Editing a three-helix minibinder against a fungal Cks protein

The target is a cyclin-dependent kinases regulatory subunit from fungi, a small protein that binds cyclin-dependent kinases.

Target sequence: MTTKRTNTSASVNAEQKRRDIEKYHEQIFYSARYSDDFWEYRHVILPKQLVKYLPTDRLALEEEWRGLGIRQSPGWEHYMRHAPEPHVLLFKREKDYQTKYPS
Starting binder, 89 residues: DEEEELLEFFREILRLLLYLAERQKKVSNYFSPEALAELYIQLDKFERLEERGDEEEAIEYVRKYREALKEFLREAKKVKEIIEEEERQ

Modelled complex:
């Protein structure tokens, strides 16, 4: 049996994150989709209580933004931060993705 | 007065956002992906502010972002003029 020392501050932060996600994920706003010739787009707006869990110096990986409670179909990529409002995540997906890649 | 001017500015922007969103296919030819995202982000915000009917909140929003909104208005009006000219021909 291996006993692992947990970082108490890290463990408390992870539990707080889980509680915040459970409390606030239903306040996540999902925009309608919009498109150009090759891409479809949408933005997702996090409640302010979840913003602190986003990476601050890079784009979020799929497992990271899904881990905050964002629920959307496959193919979406966090492609740009909205600099004035970091709680607004910008997503893009290949146009007609669900037709081209039926699951 | 200032509040009335800001409220009229809010309404002017909302009308322009609605005009451009209605013509999204044409607008996508002239807007970068960043500008297209900004159009729809602002449309969502302005529509919610209008629906709530809280004039003070709308005034405060446009006051806070006045310079960015002026720049957006200038650029978006150029695209509107192009679209209107195309529709006349």
């Amino acid at each position: 049996m291996t006993t692992k020392r947990t970082n108490t501050s890290a463990s408390v932060n992870a539990e707080q994150k889980r509680r915040d996600i459970e409390k606030y994920h239903e306040q996540i706003f999902y925009s309608a989709r919009y498109s150009d010739d090759f891409w479809e787009y949408r933005h997702v707006i996090l409640p302010k209580q979840l913003v602190k869990y986003l990476p601050t110096d890079r784009l979020a990986l799929e497992e990271e933004w899904r881990g905050l409670g964002i629920r959307q179909s496959p193919g979406w990529e966090h492609y740009m931060r909205h600099a004035p409002e970091p709680h607004v995540l910008l997503f893009k997906r290949e146009k007609d993705y669900q037709t081209k890649y039926p699951s | 007065d200032e509040e009335e001017e800001l409220l009229e500015f809010f309404r002017e922007i909302l009308r322009l956002l609605l005009y451009l969103a209605e013509r999204q296919k044409k607008v996508s030819n002239y807007f970068s992906p960043e500008a297209l995202a900004e159009l729809y982000i602002q449309l969502d915000k302005f529509e919610r502010l209008e629906e709530r009917g809280d004039e003070e909140e709308a005034i405060e929003y446009v006051r806070k972002y006045r310079e960015a909104l002026k720049e957006f208005l200038r650029e978006a009006k150029k695209v509107k003029e192009i679209i209107e000219e195309e529709e006349r021909q």

The site on the target combines strand residues (Tyr41, His43, Ile45, Tyr79, Met80, His82, Val88, Leu90) with loop residues (Phe29, Ser31, Tyr34, Ser35, Asp36, Pro84, Glu85, His87, Lys95). It is rich in aromatic and greasy surface, with charge at Asp36, Glu85 and Lys95. The starting binder meets it with helix 1 and helix 2. Structures and binding changes here are all computed; no experiment has checked them. Each trial edits the incumbent, the best-ranked design so far.

1. What happens when helices 1 and 2 take Gln24Asn/Glu34Ala/Ala37Ile/Lys45Arg? Predicted binding is far weaker, and the incumbent stays. In the incumbent, Gln24 hydrogen-bonds to the backbone of target Ser35, Glu34 packs on Met80, Ala37 sits against Leu90, and Lys45 forms a salt bridge with Glu85. The edited complex has no pose reliable enough to read. Ile37 is bulkier than alanine and may crowd Leu90, but the four edits can't be separated.

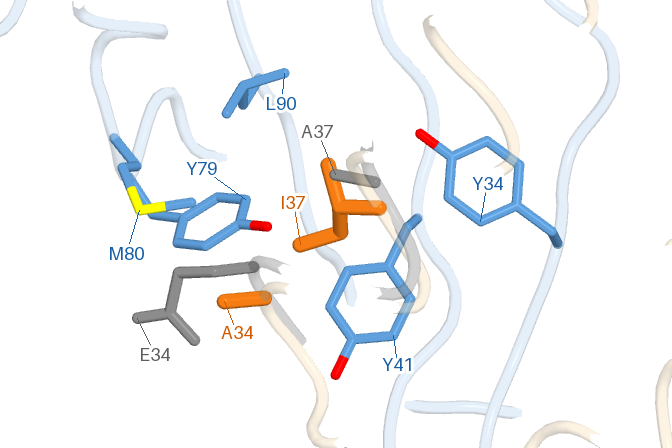
Ala37Ile and Glu34Ala near target residues Tyr34, Tyr41, Tyr79, Met80 and Leu90, with the old side chains gray, the new ones orange and the target's blue. Dashes in these pictures mark polar contacts in a single prediction; a bond that most other predictions lack is treated as absent in the text.

2. Can helix 2 accept Pro33Tyr/Leu36Ala/Glu38Leu? The trio ranks far lower and is dropped. Pro33 packs on target Tyr41, Leu36 covers Tyr34 and Tyr41, and Glu38 hydrogen-bonds to His82. No trustworthy pose shows what replaces these contacts. One likely cost is the acidic group beside His82, since leucine can't hydrogen-bond through its side chain.

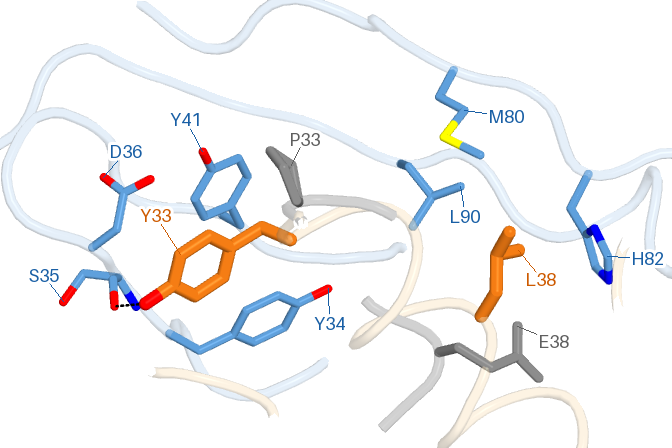
Pro33Tyr and Glu38Leu, drawn with target residues including Tyr41, Met80 and His82.

3. What does Asn29Leu/Leu36Asn/Ala37Val do? It is predicted to destabilize the complex by a large margin, so the incumbent is unchanged. Asn29, on helix 1, only grazes target Asp37, while Leu36 and Ala37 lie against Tyr34, Tyr41 and Leu90. The new pose is too uncertain to interpret. Asn36 puts a polar group where a greasy one covered two tyrosines, a plausible part of the loss.

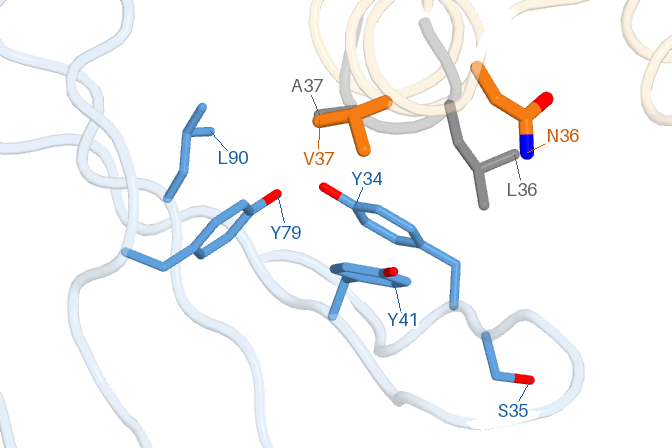
Ala37Val and Leu36Asn beside target residues Tyr34, Tyr41, Tyr79 and Leu90.

4. How does the design respond to Gln24Ala/Glu34Asp/Leu36Val/Ile41Pro? Computed binding goes down sharply, and none of the four is kept. Ile41 is central to helix 2, packing on target His43, His82 and Val88; the other three serve Ser35, Met80 and the Tyr34/Tyr41 pair. The model offers no dependable pose. Proline usually disrupts the middle of a helix, so Ile41Pro is a strong suspect, though not an isolated one.

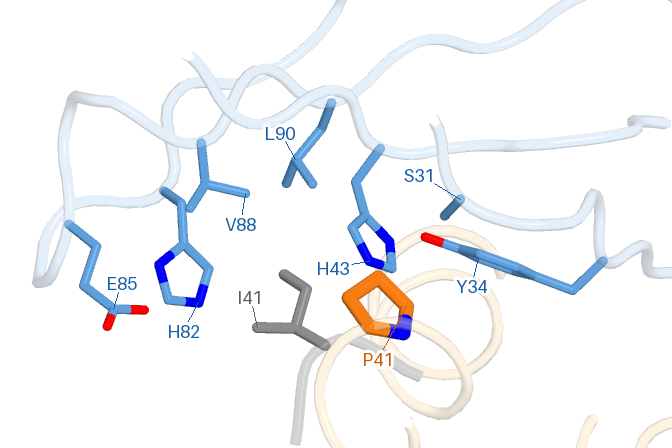
Ile41Pro, with the variant laid onto the earlier design's pose, near target residues His43, His82, Val88 and Leu90.

5. Would Ser28Asp/Glu38Arg/Tyr40Ala suit the site? It ranks far lower, leaving the incumbent in place. Ser28 packs on target Asp36, Glu38 hydrogen-bonds to His82, and Tyr40 packs on Tyr34. The predicted arrangement after editing can't be trusted. Asp28 would bring a second negative charge to Asp36, and that repulsion may contribute.

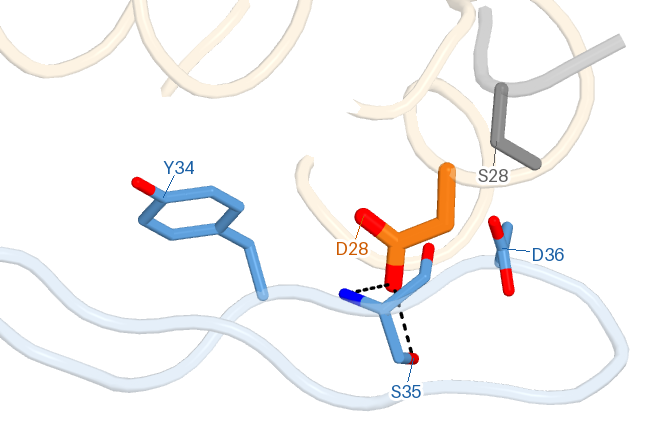
Ser28Asp beside target residues Tyr34, Ser35 and Asp36.

6. If a negative charge is awkward at position 28, does a positive one help, as in Ser28Arg/Asp44Asn? Predicted binding is again far weaker, and both edits are discarded. Ser28 faces target Asp36; Asp44 packs on Phe29 and hydrogen-bonds to His43. No confident structure emerges. Opposite charge at Asp36 is evidently not enough here. Arginine, like aspartate, is larger than serine, so space may matter, but Asp44Asn is a second possible cause.

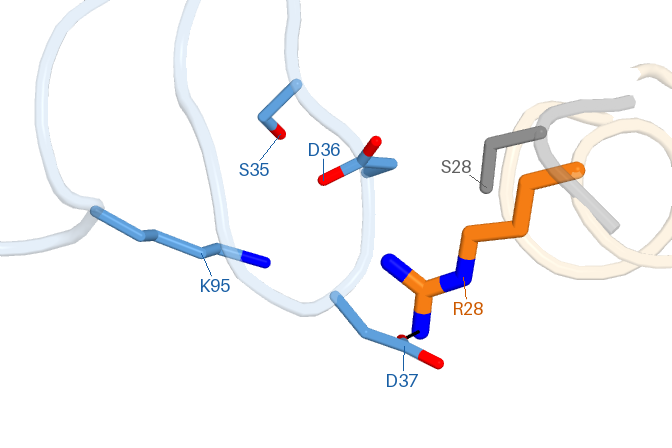
Ser28Arg near target residues Ser35, Asp36, Asp37 and Lys95.

7. What follows from Tyr40Phe/Ile41Thr/Arg48Met/Tyr65Leu? The complex is predicted to be strongly destabilized, and the incumbent remains. This time the contacts are readable. Phe40 still packs on target Tyr34 and Met48 on Phe29, but Thr41 keeps His43 and Val88 while losing His82. Leu65, on helix 3, loses a light touch on Glu85. Elsewhere Gln42 gains a hydrogen bond to Glu85, while Gln24 loses Ser35 and Leu36 loses both tyrosines. Threonine is more polar than isoleucine, which may weaken this greasy patch.

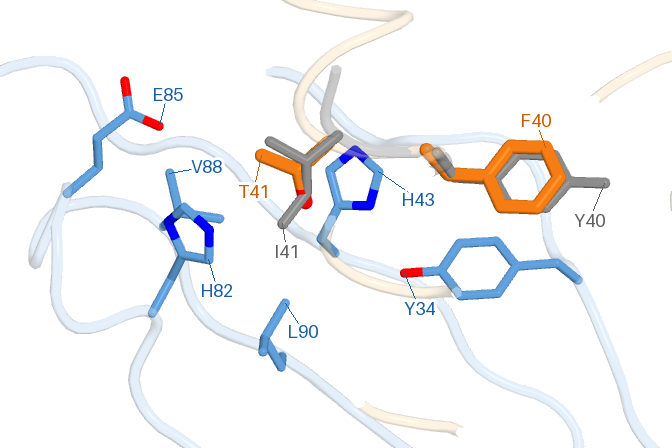
Ile41Thr and Tyr40Phe with target residues Tyr34, His43, His82 and Val88.

8. Does Ile13Leu/Arg48Met/Ala68Phe change the picture? It ranks higher and becomes the incumbent. Residue 13 touches no target residue before or after. Met48 gives up packing on target Phe29 for a faint contact with Ile45. On helix 3, Ala68 made no contact, whereas Phe68 packs on Pro84. Gln24 also gains packing on Tyr34 and a further hydrogen bond to Ser35, and Glu38 now packs on His82. The new aromatic surface on Pro84 is a reasonable, unproven explanation.

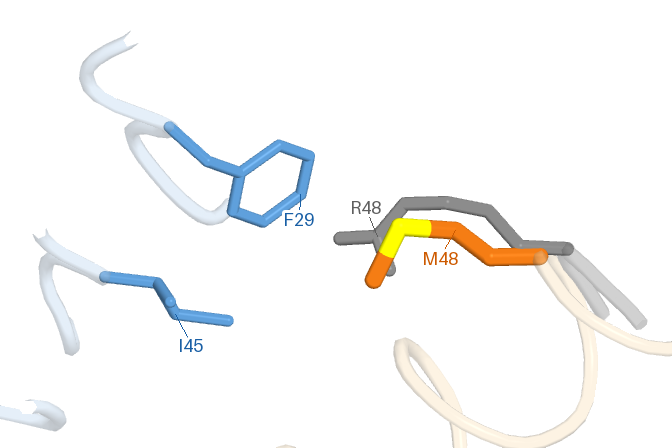
Arg48Met near target residues Phe29 and Ile45.

9. Is there room for Ala37Leu/Ile41Val? Computed binding goes down by a large amount, so the trial 8 design stands. Ala37 packs on target Leu90; Ile41 now reaches Leu90 as well as His43, His82 and Val88. The variant's pose is too doubtful to show what survives. Leu37 adds bulk where alanine fits, a possible cause, but Ile41Val came with it.

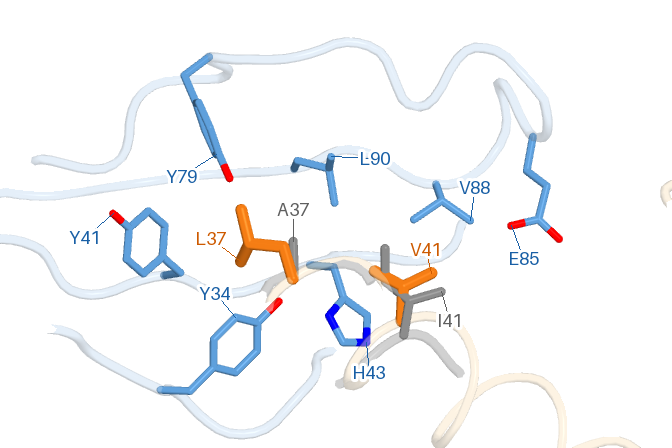
Ile41Val and Ala37Leu near target residues His43, Tyr79, Val88 and Leu90.

10. What if Ile41Val is paired with Asn29Lys instead? Predicted binding is stronger, and both edits are carried forward. Val41 keeps target His43 and Val88 but gives up His82 and Leu90, while Lys29 loses the slight touch on Asp37. The contacts shrink, so they don't explain the gain. Since Val41 is acceptable here, suspicion for trial 9 shifts towards Leu37, without settling it.

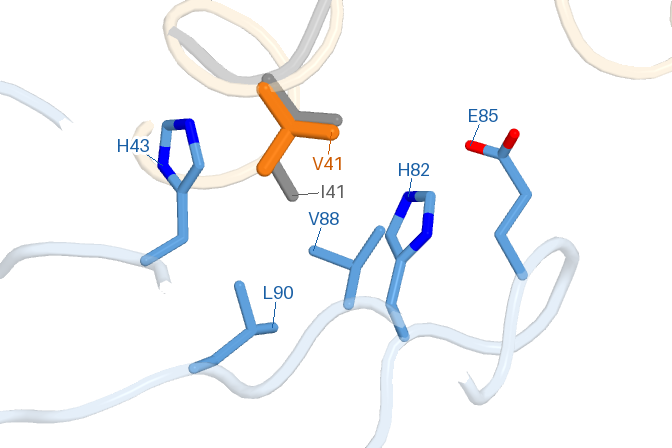
Ile41Val with target residues His43, His82, Val88 and Leu90.

11. Can Glu34Ile/Ala37Gln/Lys45Asn/Tyr65Gln improve matters by adding polar contacts? The design ranks far lower and is set aside. Ile34 still packs on target Met80, and Gln65 stays on Pro84 and Glu85. Gln37 gains hydrogen bonds to Tyr34, Tyr79 and the backbone of Arg42, plus wider packing. However, Asn45 replaces a salt bridge to Glu85 and a hydrogen bond to His87 with one hydrogen bond to Glu85, and Gln24 loses Ser35. Losing lysine's positive charge opposite Glu85 may outweigh the additions.

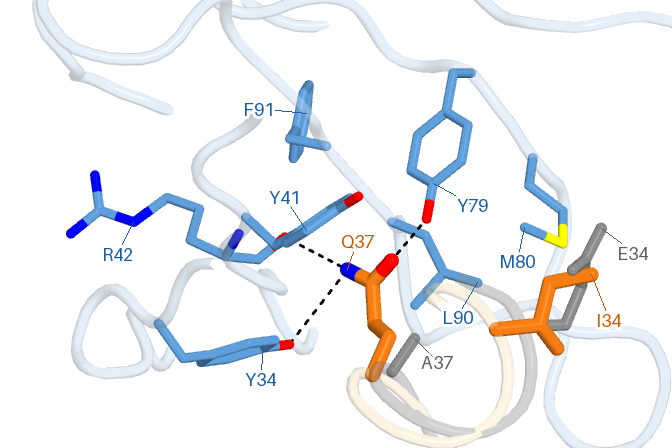
Ala37Gln and Glu34Ile near target residues Tyr34, Tyr79, Met80 and Leu90.

12. And Ala37Arg/Gln42Asn/Tyr61Phe/Tyr65Leu? It is predicted to destabilize the complex severely; the incumbent holds. Ala37 packs on target Leu90, Gln42 lies close to His82 and Glu85, Tyr61 hydrogen-bonds to Glu85, and Tyr65 packs on Pro84 and Glu85. The resulting pose is unreliable. Phe61 lacks the hydroxyl needed for that hydrogen bond, one probable loss among several.

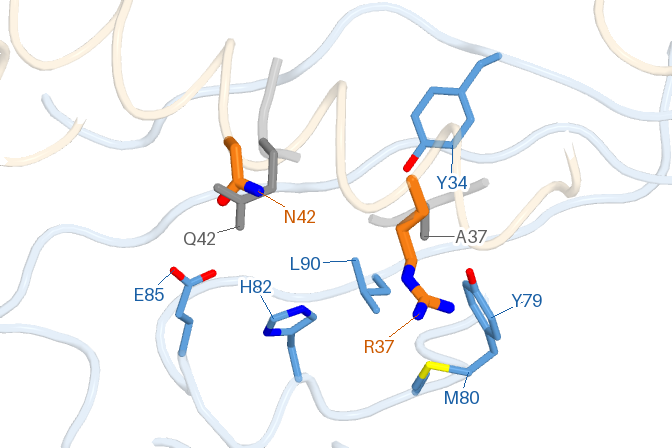
Ala37Arg and Gln42Asn beside target residues Tyr79, His82, Glu85 and Leu90.

13. Would two arginines, Lys45Arg/Tyr65Arg, serve Glu85 better? Predicted binding is weaker, and neither is adopted. Arg45 keeps the salt bridge to target Glu85 and the hydrogen bond to His87, and adds packing on Ile45. Arg65 also forms a salt bridge with Glu85 but no longer packs on Pro84. Losing that aromatic contact may cost more than the extra charge returns.

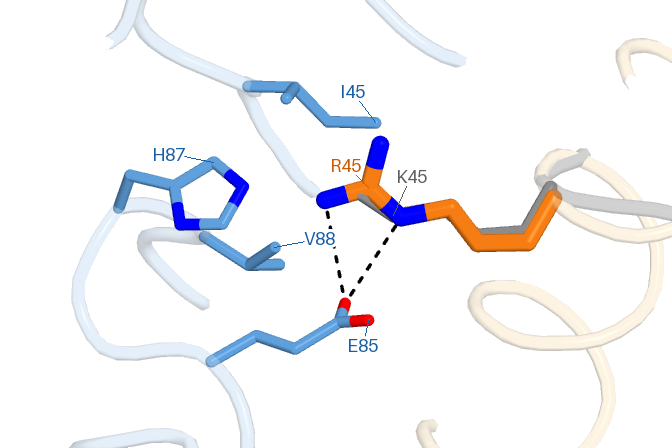
Lys45Arg near target residues Ile45, Glu85, His87 and Val88.

14. What comes of Glu34Lys/Tyr40Met/Tyr61Lys/Phe68Tyr? This set ranks higher and becomes the incumbent. Lys34 still packs on target Met80, Met40 on Tyr34, and Tyr68 on Pro84. Lys61 turns a hydrogen bond with Glu85 into a salt bridge, and Lys45 adds packing on Glu85, while Gln24 loses one hydrogen bond to Ser35. Added positive charge near Glu85 probably helps, though the four edits are not separated.

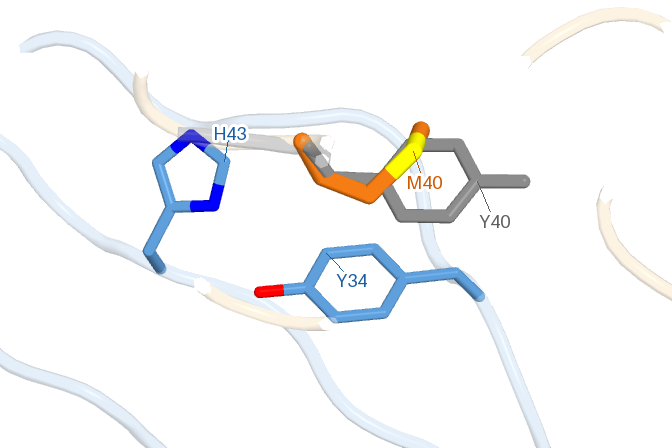
Tyr40Met near target residues Tyr34 and His43.

15. Do Gln24Asn/Tyr65His keep the edges of the interface intact? They rank lower, and the incumbent is retained. Gln24 packs on target Tyr34 and hydrogen-bonds to the backbone of Ser35; Asn24 only grazes Tyr34. Tyr65 packs on Pro84, and His65 makes no lasting contact. Asparagine is shorter than glutamine, which may explain the lost reach, but either edit could be responsible.

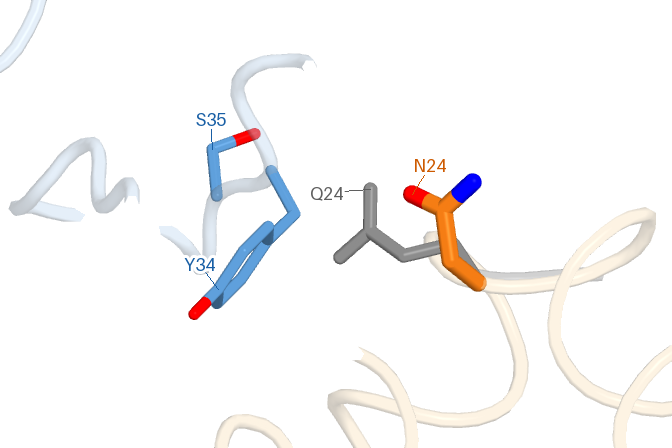
Gln24Asn beside target residues Tyr34 and Ser35.

16. What does Arg11Lys/Ala37Asn/Met40Tyr bring? Computed binding goes down, so the edits are not kept. Residue 11 touches nothing either way, and Tyr40 packs on target Tyr34 just as Met40 does. Asn37 gains hydrogen bonds to Tyr34 and Tyr79 and packs on Tyr34 and Tyr41 as well as Leu90, while Tyr65 adds Glu85. More contacts accompany a lower rank, and the contacts don't explain why.

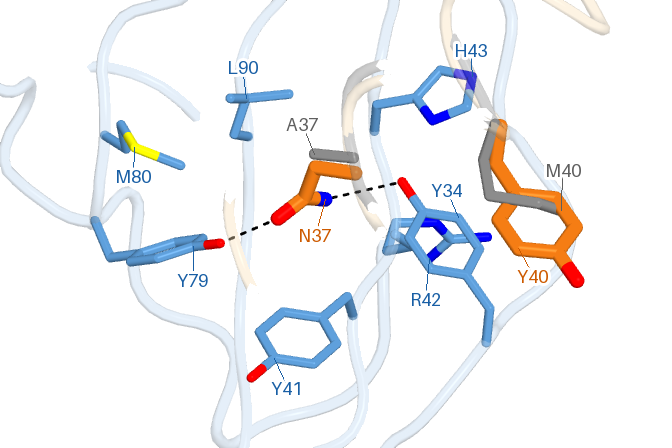
Ala37Asn and Met40Tyr near target residues Tyr34, Tyr41, Tyr79 and Leu90.

The overall best is the design from trial 14, predicted to bind far more strongly than the starting one.

Final binder: DEEEELLEFFRELLRLLLYLAERQKKVSKYFSPKALAELMVQLDKFEMLEERGDEEEAIEKVRKYREYLKEFLREAKKVKEIIEEEERQ

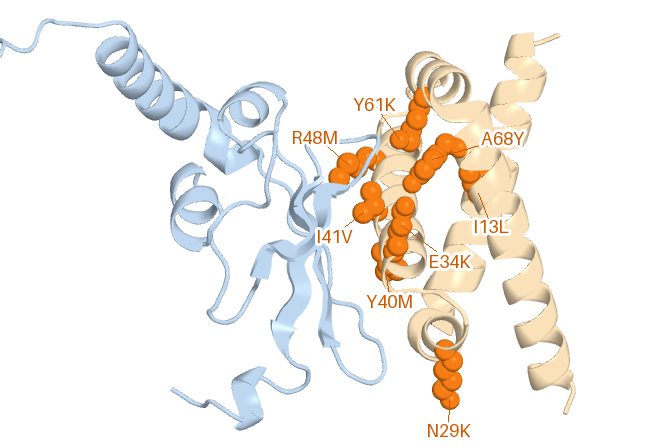
The whole final complex, with the target pale blue, the binder pale orange, and the side chains that differ from the start shown as orange spheres.

What does this target want from a binder? The predictions favor a greasy centre on helix 2: Leu36 over Tyr34 and Tyr41, valine or isoleucine at 41 against His43 and Val88, and small Ala37 beside Leu90. Every larger residue tried at 37, greasy, polar or charged, sat in a lower-ranking design, though always with other edits. Around Glu85, they favor lysine at 45 and 61. Pro84 appears to want aromatic side chains at 65 and 68. Glu38 near His82, Asp44 near His43, Gln24 at Ser35 and small Ser28 by Asp36 are best kept, since every set that changed them ranked lower. Positions 34, 40 and 48 look more adaptable, with lysine, methionine and methionine in the best design. Avoid proline within helix 2, polar replacements for Leu36, and counting contacts as proof: added hydrogen bonds at 37 never came with a better prediction. Most edits were tested in groups, so these are leanings, not rules.